# Side chains at a nanobody interface

The starting design was a 115-residue nanobody directed at a bacterial protein containing a carboxymuconolactone decarboxylase-like domain.

Target sequence: MPRQTAPRALTSVAPKLVELTDDVLFGDVWERTELSPRDRSLVTVTALAALYRTEQLGFHLELALANGLTKEELGEALTHLAFYAGWPSAMTAVAQLKSIAEEPEGPNS

Starting nanobody: QLQLVESGGGLVQAGGSMRLSCAASRNPHLLKMGWHRQAPGKQRELVAKIIMKVILYADSVKGRFTISRDNTKNTVYLQMNSLKVEDTAVYYCAARTPFESKRYWGQGTQVTVSS

Computed backbone of the complex, before any changes:
């Protein structure tokens, strides 16, 4: 079976995007050593927060913590971001960080 | 749509071993997949998770439980060794994708450790 990290439902509409997500984004770029997984997570969280991509941000906040960023470092990064990307985007991202970093995992976390 | 199906639970004597499986409709090696458990009267708690290449365990199971996955079968496993009565719980498979805010849960499988 082919490797599957992207939503399978999208294959009928954008099969190449699904292939690139699986093989290049996650299978290659995230594995490159020019940046550490920690630094890649900081870049990714910052970009998603700035672009108001809340659907994708939660996973990447969790990954950032797993890759060695602390709640405190992520909070500081989002505080810094507010001055460049806007207060509402930063506050929304901080609320997601709180939910992920401080609450036990359950059906909705 | 991601679907999770657990198997492998049942009754085991203390000191024994058991392996849980969770089959996913997607390749789990690039997703967050994990195991949680809920003992009677207690809150659901994390047991183990894989998020991308990082593996994390709850302190209560470190050294006894091992999470792993088989990317060719879209399956994640929980190998549970040196089982204690305190490990008795319903074990739930959980997953998260990088593309949705929603977490996915399986239906759960009962693990009962008898003394």
């Amino acid at each position: 079976m082919p490797r599957q990290t992207a939503p399978r439902a999208l294959t009928s509409v954008a099969p190449k995007l699904v292939e690139l997500t699986d093989d290049v984004l996650f299978g290659d770029v995230w594995e490159r050593t020019e940046l550490s997984p920690r630094d890649r997570s900081l870049v990714t969280v910052t970009a998603l927060a700035a672009l108001y991509r809340t659907e994708q941000l939660g996973f990447h906040l969790e990954l950032a913590l797993a890759n060695g960023l602390t709640k405190e470092e992520l909070g500081e990064a989002l505080t810094h971001l507010a001055f460049y990307a806007g207060w509402p985007s930063a506050m929304t991202a901080v609320a997601q960080l709180k939910s992920i970093a401080e609450e036990p995992e359950g059906p909705n976390s | 749509q991601l679907q999770l199906v657990e198997s492998g639970g049942g009754l085991v004597q203390a000191g024994g071993s058991m392996r849980l499986s969770c089959a996913a409709s997607r390749n789990p090696h690039l997703l967050k997949m994990g195991w949680h458990r809920q003992a009677p009267g207690k809150q659901r708690e994390l047991v183990a998770k894989i998020i991308m290449k990082v593996i994390l365990y709850a302190d209560s199971v470190k050294g006894r439980f091992t999470i792993s996955r088989d990317n060719t079968k879209n399956t994640v496993y929980l190998q549970m060794n040196s089982l204690k009565v305190e490990d008795t719980a319903v074990y739930y498979c959980a997953a998260r994708t990088p593309f949705e805010s929603k977490r996915y849960w399986g239906q759960g499988t009962q693990v009962t450790v008898s003394s």

All structures and binding outcomes here are predictions, with no experimental measurements behind them. Numbering runs sequentially along each chain rather than following an antibody scheme.

The nanobody engaged the target with all three binding loops (CDRs). CDR1 lay along the target's N-terminal segment, while Ile51 and Met52 of CDR2 and Pro98 of CDR3 covered a hydrophobic patch around target Phe26, Phe59 and Leu63. Binder Phe99 rested against target Ala6, Pro7 and Thr21, and several binder lysines and arginines paired with target Glu62 and Glu105. Each design was made from, and compared with, the best one so far, called the parent sequence.

## 1. Position 30

The first design changed binder leucine 30 to phenylalanine, in CDR1, where the leucine had grazed target Thr5. Predicted binding was reduced, and the nanobody could not be placed reliably. The rigid ring may have been harder for the loop to accommodate.

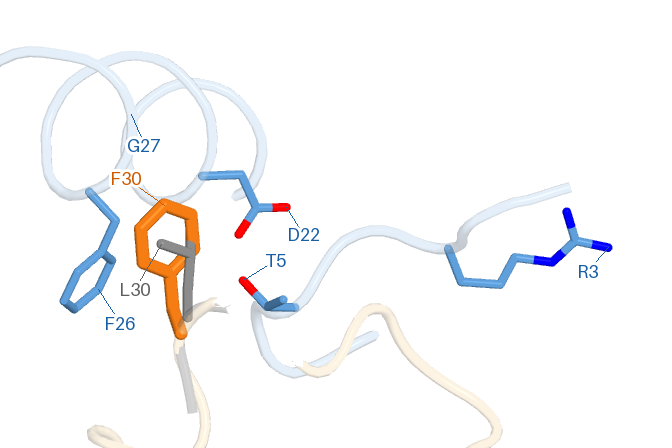
Leucine 30 (gray) to phenylalanine (orange), with target Arg3, Thr5, Asp22, Phe26 and Gly27 in blue. Here and below, any dashes link polar atoms that lie close in one sampled model; the text follows the consensus of the predictions, so the two can differ.

## 2. Position 31

The neighboring substitution, leucine 31 to arginine, replaced a side chain in faint contact with target Phe59. Predicted binding was improved, and this design became the parent sequence. The arginine hydrogen-bonded to target Thr5 and lay against Thr5, Phe26 and Phe59, while binder His29 gained a backbone hydrogen bond to target Gln4. Although some contacts elsewhere were lost, arginine probably suited this boundary by offering a hydrocarbon stem to the rings and a polar tip to the threonine.

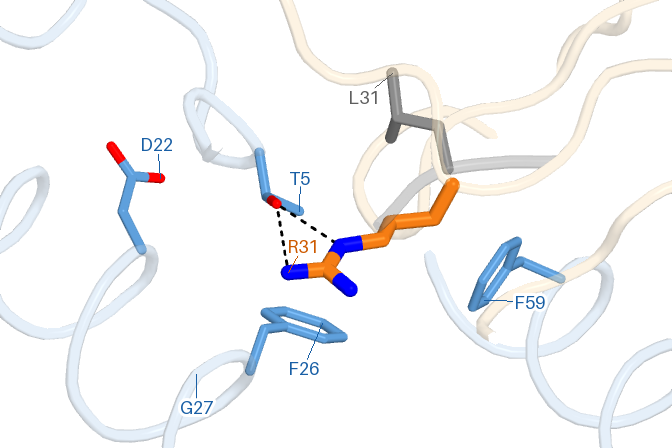
Leucine 31 to arginine, shown with target Thr5, Phe26 and Phe59.

## 3. Position 100

In CDR3, glutamate 100 was changed to lysine. The glutamate had only brushed target Glu55. The modelled interaction became much weaker. Lysine made no better contact with Glu55, the nanobody shifted, and CDR1 lost its hydrogen bonds to target Gln4 and Thr5. Charge alone would have argued for lysine here, and the local contacts do not explain the loss.

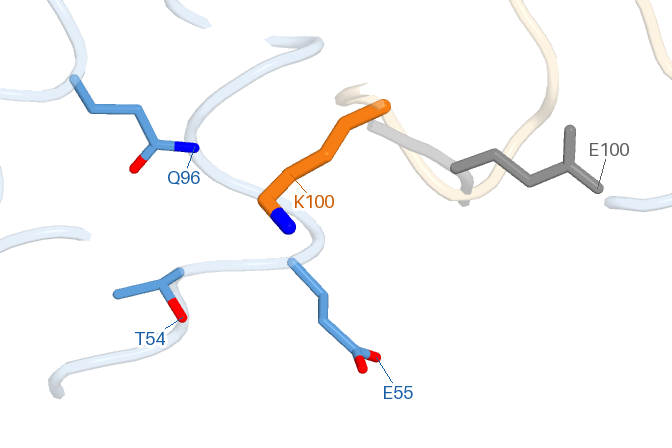
Glutamate 100 to lysine near target Thr54, Glu55 and Gln96, with the old binder superimposed on the new pose.

## 4. Position 32

This design changed lysine 32 to tyrosine in CDR1. The lysine had rested on target Phe59 and Glu62 and formed salt bridges with Glu62 and Glu105. Predicted binding was essentially unchanged, so lysine stayed. Tyrosine kept the packing without the salt bridges, and binder Arg31 and Arg69 came near the like-charged target Arg3. Packing by the ring may have offset the lost charge pairing.

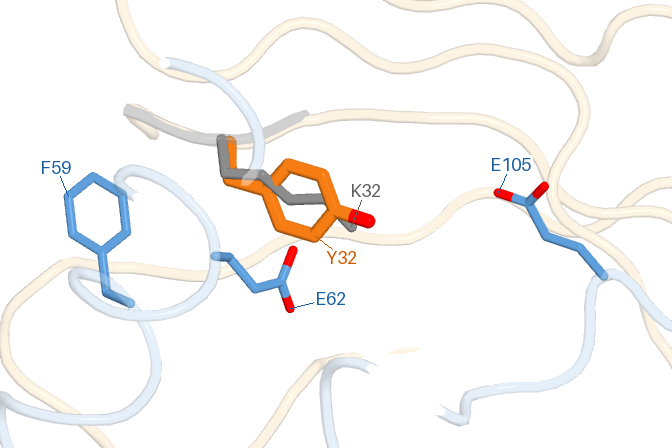
Lysine 32 to tyrosine, beside target Phe59, Glu62 and Glu105.

## 5. Position 98

Proline 98 of CDR3, seated against target Thr5, Phe26 and Phe59, was changed to phenylalanine. The substitution was computed to be strongly unfavorable, and no dependable complex emerged. Proline is compact and restricts the backbone, so replacing it may have disturbed both the loop's shape and its fit against the aromatic patch.

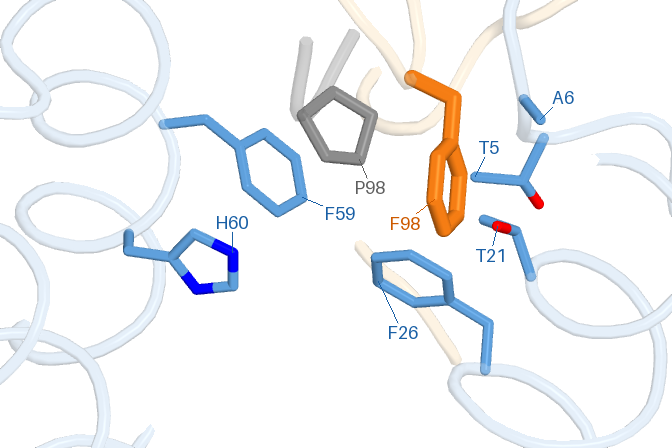
Proline 98 to phenylalanine, overlaid on the earlier design's pose, with target Thr5, Phe26, Phe59 and His60.

## 6. Position 52

In CDR2, methionine 52 was changed to arginine. The methionine had nestled among target Phe26, Trp30, Phe59 and Leu63. This design was expected to be a far weaker binder, and its placement was uncertain. A charged group among these nonpolar residues would probably give up water without finding a partner in return.

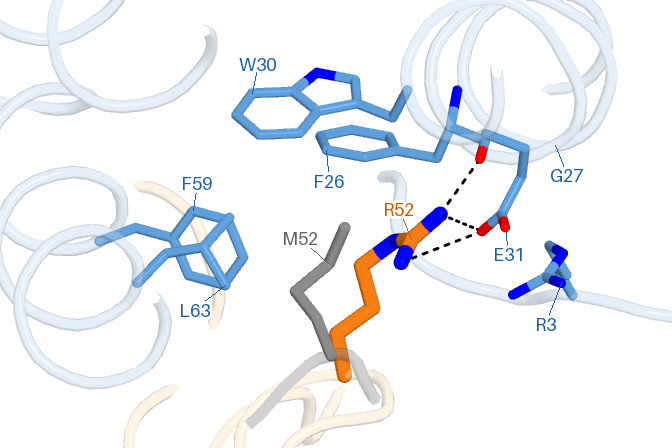
Methionine 52 to arginine, with target Phe26, Trp30, Phe59 and Leu63.

## 7. Positions 52 and 56

Two CDR2 substitutions came together: methionine 52 to tyrosine and leucine 56 to tryptophan. The methionine had occupied the hydrophobic patch, and the leucine had touched target Ala66. Predicted binding was sharply reduced, leaving no trustworthy arrangement to inspect. The bulky rings may have crowded the interface, but the effect of either one cannot be separated.

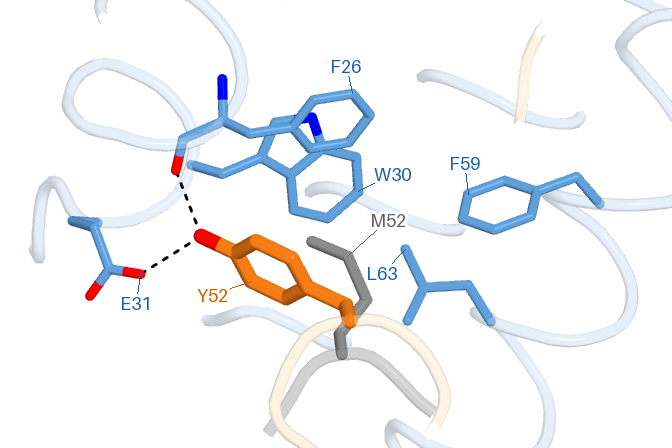
Methionine 52 to tyrosine, among target Phe26, Trp30, Glu31, Phe59 and Leu63.

## 8. Position 27

Asparagine 27 of CDR1, which in the parent sequence only skimmed target Gln4, was changed to valine. The modelled interaction stayed about as strong, and asparagine was retained. Valine found no lasting contact, although binder Pro28 now met target Arg8 and binder His36 hydrogen-bonded to target Glu105. The asparagine side chain apparently contributed little in this setting.

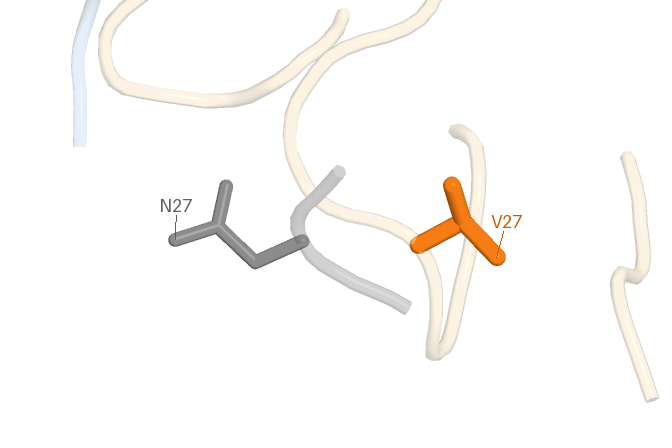
Asparagine 27 to valine, with the old binder superimposed on the new pose and no target residue near enough to draw.

## 9. Positions 97 and 99

This design combined threonine 97 to serine with phenylalanine 99 to tryptophan, both in CDR3. The threonine had grazed target Phe59, and the phenylalanine had contacted target Thr5, Ala6, Pro7, Thr21 and Phe26. The pair was computed to be favorable, and both were carried forward.

Ser97 remained marginal, whereas Trp99 kept most of the packing and hydrogen-bonded to the backbone of target Thr5. Tryptophan has a ring NH that phenylalanine lacks, which offers a plausible explanation, but neither substitution was tested alone.

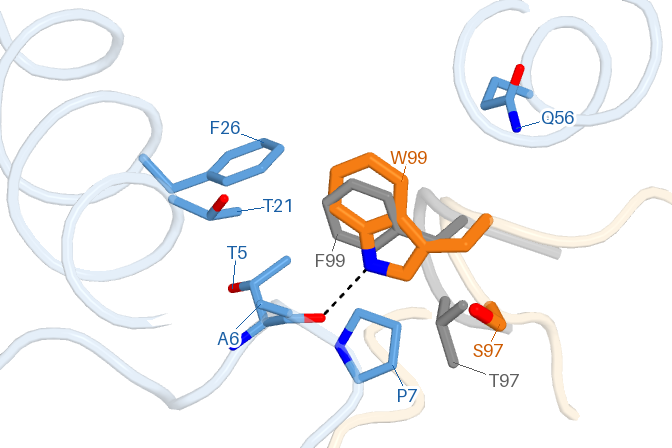
Threonine 97 to serine and phenylalanine 99 to tryptophan, with target Thr5, Pro7, Thr21 and Phe26.

## 10. Position 29

In CDR1, histidine 29, which leaned on target Thr5, was changed to glutamine. Predicted binding was about the same, and the parent sequence stood. Glutamine reached target Gln4 and Arg8 as well as Thr5. Wider contact brought no evident benefit, perhaps because holding a flexible side chain still has its own cost.

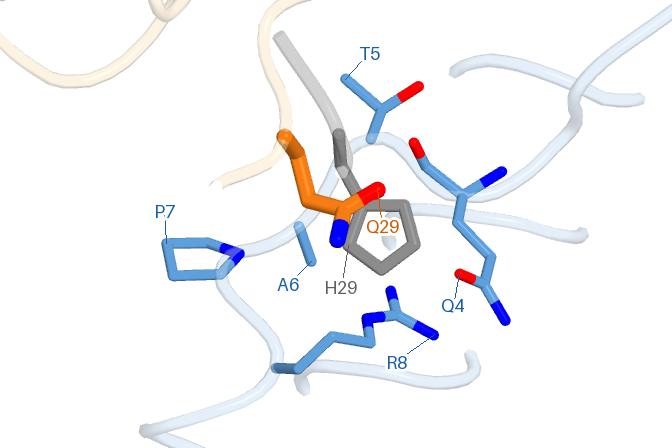
Histidine 29 to glutamine, alongside target Gln4 through Arg8.

## 11. Position 103

Arginine 103 of CDR3 had formed salt bridges with target Glu62 and Glu105 and was changed to tyrosine. The substitution was computed to be roughly neutral and was not kept. Tyrosine hydrogen-bonded to Glu62, and binder Arg96 gained a hydrogen bond to the backbone of target Gly58. These bonds may have compensated, or the salt bridges may have been worth little.

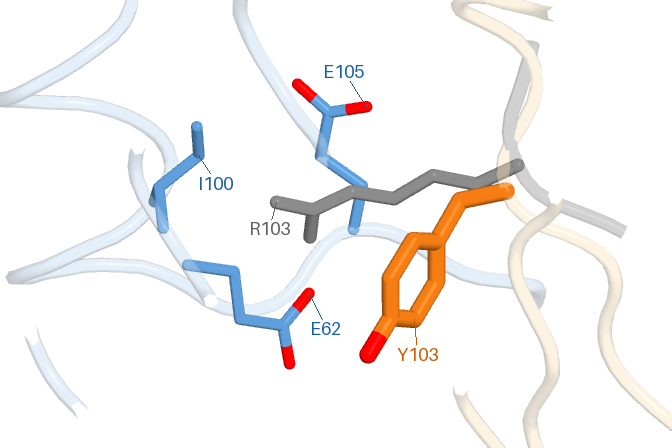
Arginine 103 to tyrosine, near target Glu62, Ile100 and Glu105.

## 12. Position 98

Here binder proline 98, resting on target Phe59 in the parent sequence, was changed to asparagine. The modelled interaction became far weaker, with no reliable binding geometry. A small polar residue had now fared as poorly as a large aromatic one, suggesting that proline's backbone constraint or close nonpolar fit mattered.

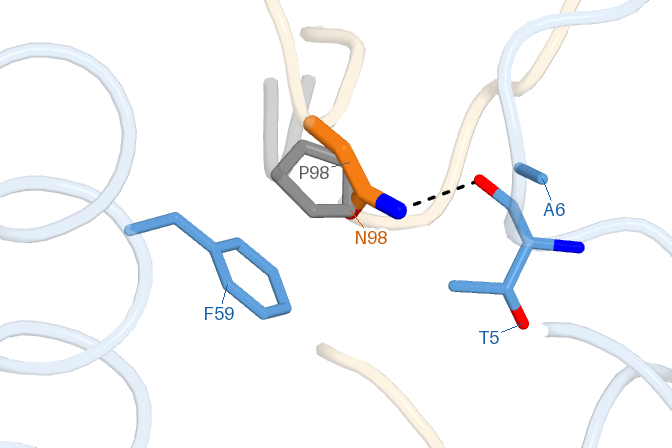
Proline 98 to asparagine, with target Thr5, Ala6 and Phe59.

## 13. Position 103

This design changed binder arginine 103 to isoleucine, placing a nonpolar side chain where arginine had paired with target Glu62 and Glu105. Predicted binding was effectively unchanged, and arginine remained. Isoleucine made no persistent target contact, which supports the idea that these salt bridges added little. Water competes well for charged groups, so an ion pair can look more valuable than it is.

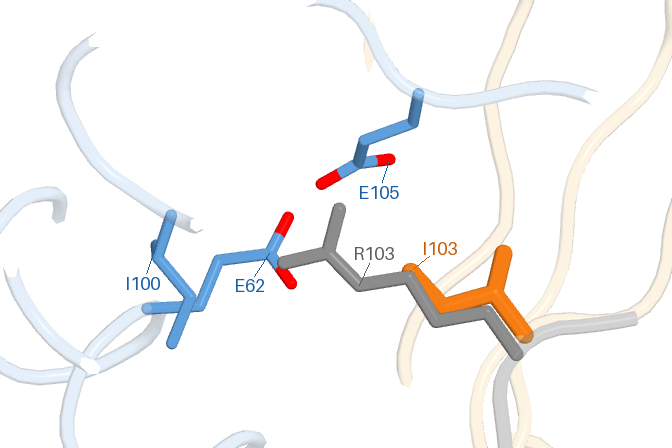
Arginine 103 to isoleucine, beside target Glu62, Ile100 and Glu105.

## 14. Position 51

Isoleucine 51 of CDR2, lying against target Phe59, Glu62 and Leu63, was changed to glycine. The result was expected to be a much weaker binder and could not be positioned with confidence. Removing the side chain probably left a gap over the target helix and may also have loosened CDR2.

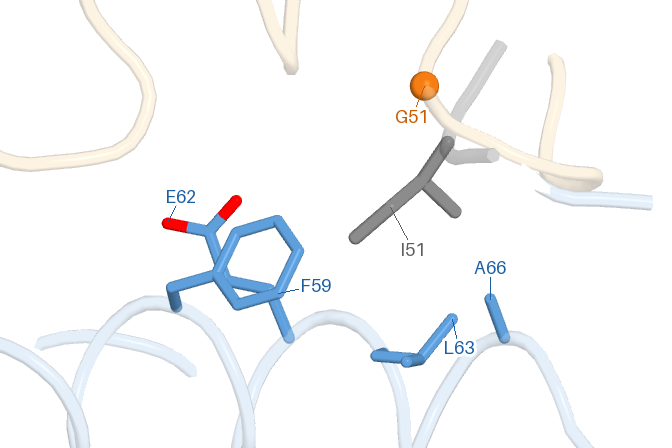
Isoleucine 51 to glycine, with target Phe59, Glu62, Leu63 and Ala66.

## 15. Position 99

Binder tryptophan 99 was changed to serine. The tryptophan had covered target Ala6, Pro7, Thr21 and Phe26 and hydrogen-bonded to the Thr5 backbone. Predicted binding was greatly reduced, and no convincing complex was obtained. Serine can also donate a hydrogen bond, but it was presumably too small to reach the same partner or replace the ring's broad surface.

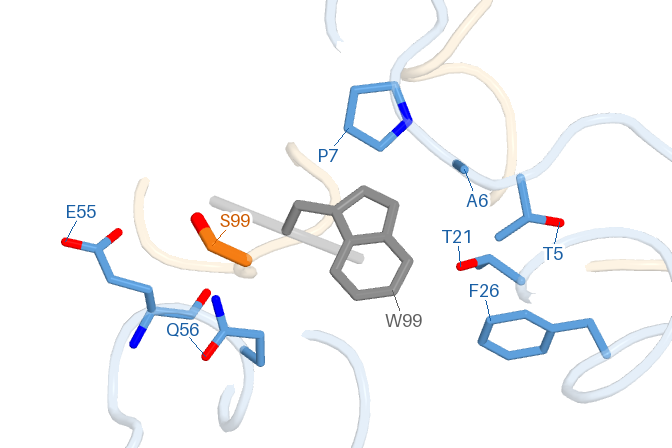
Tryptophan 99 to serine, overlaid on the earlier design's pose, with target Thr5, Ala6, Pro7, Thr21 and Phe26.

## 16. Position 96

In CDR3, arginine 96 was changed to threonine. The arginine had stretched across target Gly58 and Phe59 and formed a salt bridge with Glu62. The modelled interaction got weaker. Threonine retained only a glancing contact with Phe59, so the loss probably reflected its shorter reach, its lack of charge, or both.

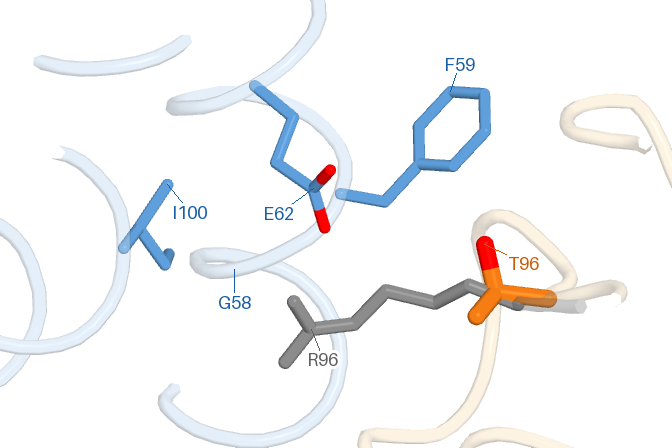
Arginine 96 to threonine, near target Gly58, Phe59, Glu62 and Ile100.

## 17. Positions 56 and 96

This design paired leucine 56 to tyrosine in CDR2 with arginine 96 to tyrosine in CDR3. The leucine had met target Ala66, and the arginine target Gly58, Phe59 and Glu62. The combination was computed to be highly unfavorable, and its contacts could not be determined reliably. Losing Arg96 plausibly contributed, given the threonine result, but either tyrosine might also have fitted poorly.

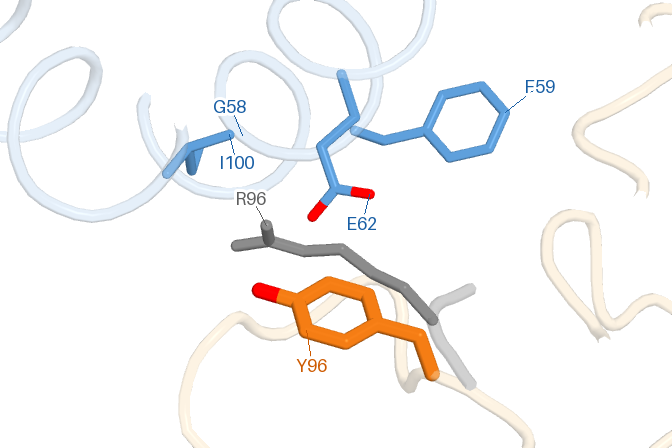
Arginine 96 to tyrosine, with target Gly58, Phe59, Glu62 and Ile100.

## 18. Position 29

Binder histidine 29, still against target Thr5, was changed to glycine. This design was expected to be a stronger binder and became the parent sequence. Glycine only skimmed target Gln4 through Pro7, but binder Asn27 now hydrogen-bonded to target Gln4 and settled against Arg8 with a backbone-to-backbone hydrogen bond. Binder Lys49 lost its salt bridge to target Glu62. Glycine's small size and backbone freedom may have let CDR1 fit the target's N-terminal segment in a way that histidine and glutamine did not.

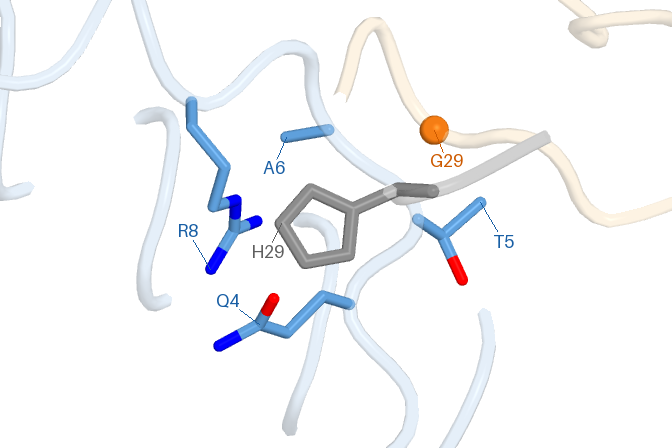
Histidine 29 to glycine, alongside target Gln4, Thr5, Ala6 and Arg8.

## 19. Position 52

Methionine 52 of CDR2, in contact with target Phe26, Phe59 and Leu63, was changed to glycine. Predicted binding fell steeply. Glycine scarcely reached Leu63, and binder Arg31 lost its hydrogen bond to target Thr5. Together with the arginine result, this suggested that the patch needed to be filled by a nonpolar side chain.

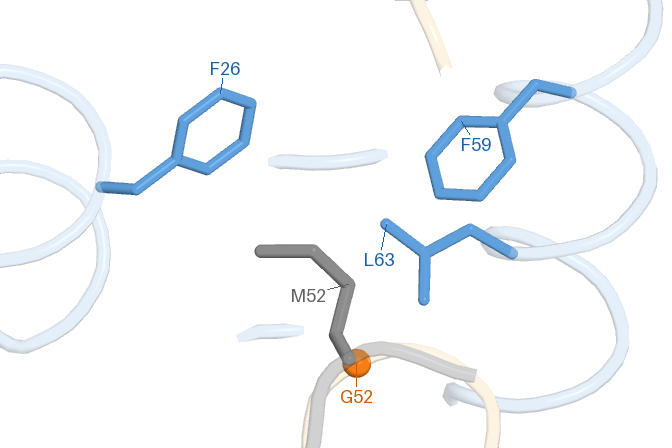
Methionine 52 to glycine, with target Phe26, Phe59 and Leu63.

## What the predictions favor

Design 18 was the best overall, with predicted binding far stronger than at the start. It carried histidine 29 to glycine, leucine 31 to arginine, threonine 97 to serine and phenylalanine 99 to tryptophan.

Final nanobody: QLQLVESGGGLVQAGGSMRLSCAASRNPGLRKMGWHRQAPGKQRELVAKIIMKVILYADSVKGRFTISRDNTKNTVYLQMNSLKVEDTAVYYCAARSPWESKRYWGQGTQVTVSS

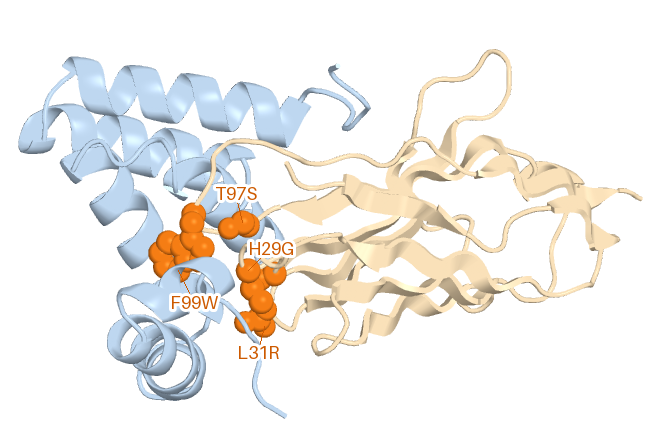
The final complex, with the target in pale blue, the binder in pale orange and side chains that differ from the start as orange spheres.

The predictions favor close nonpolar coverage of target Phe26, Phe59 and Leu63, supplied by binder Ile51, Met52 and Pro98. They also favor a large aromatic residue at binder position 99, against target Pro7 and Thr21, where tryptophan accompanied by Ser97 did best. At the edges of the patch, arginine suits binder positions 31 and 96, apparently because it can lie on target Phe59 while reaching a polar partner, Thr5 or Glu62 respectively. Glycine is preferred at position 29, probably to let CDR1 follow the target's N-terminal segment.

Binder positions 27, 32 and 103 tolerated the substitutions tried, even where salt bridges disappeared. The predictions argue against stripping the side chains from positions 51, 52 or 99, putting a charge at 52, replacing Pro98 or shortening Arg96. They also disfavor phenylalanine at 30, lysine at 100, and the paired aromatic substitutions at 52 and 56 or at 56 and 96.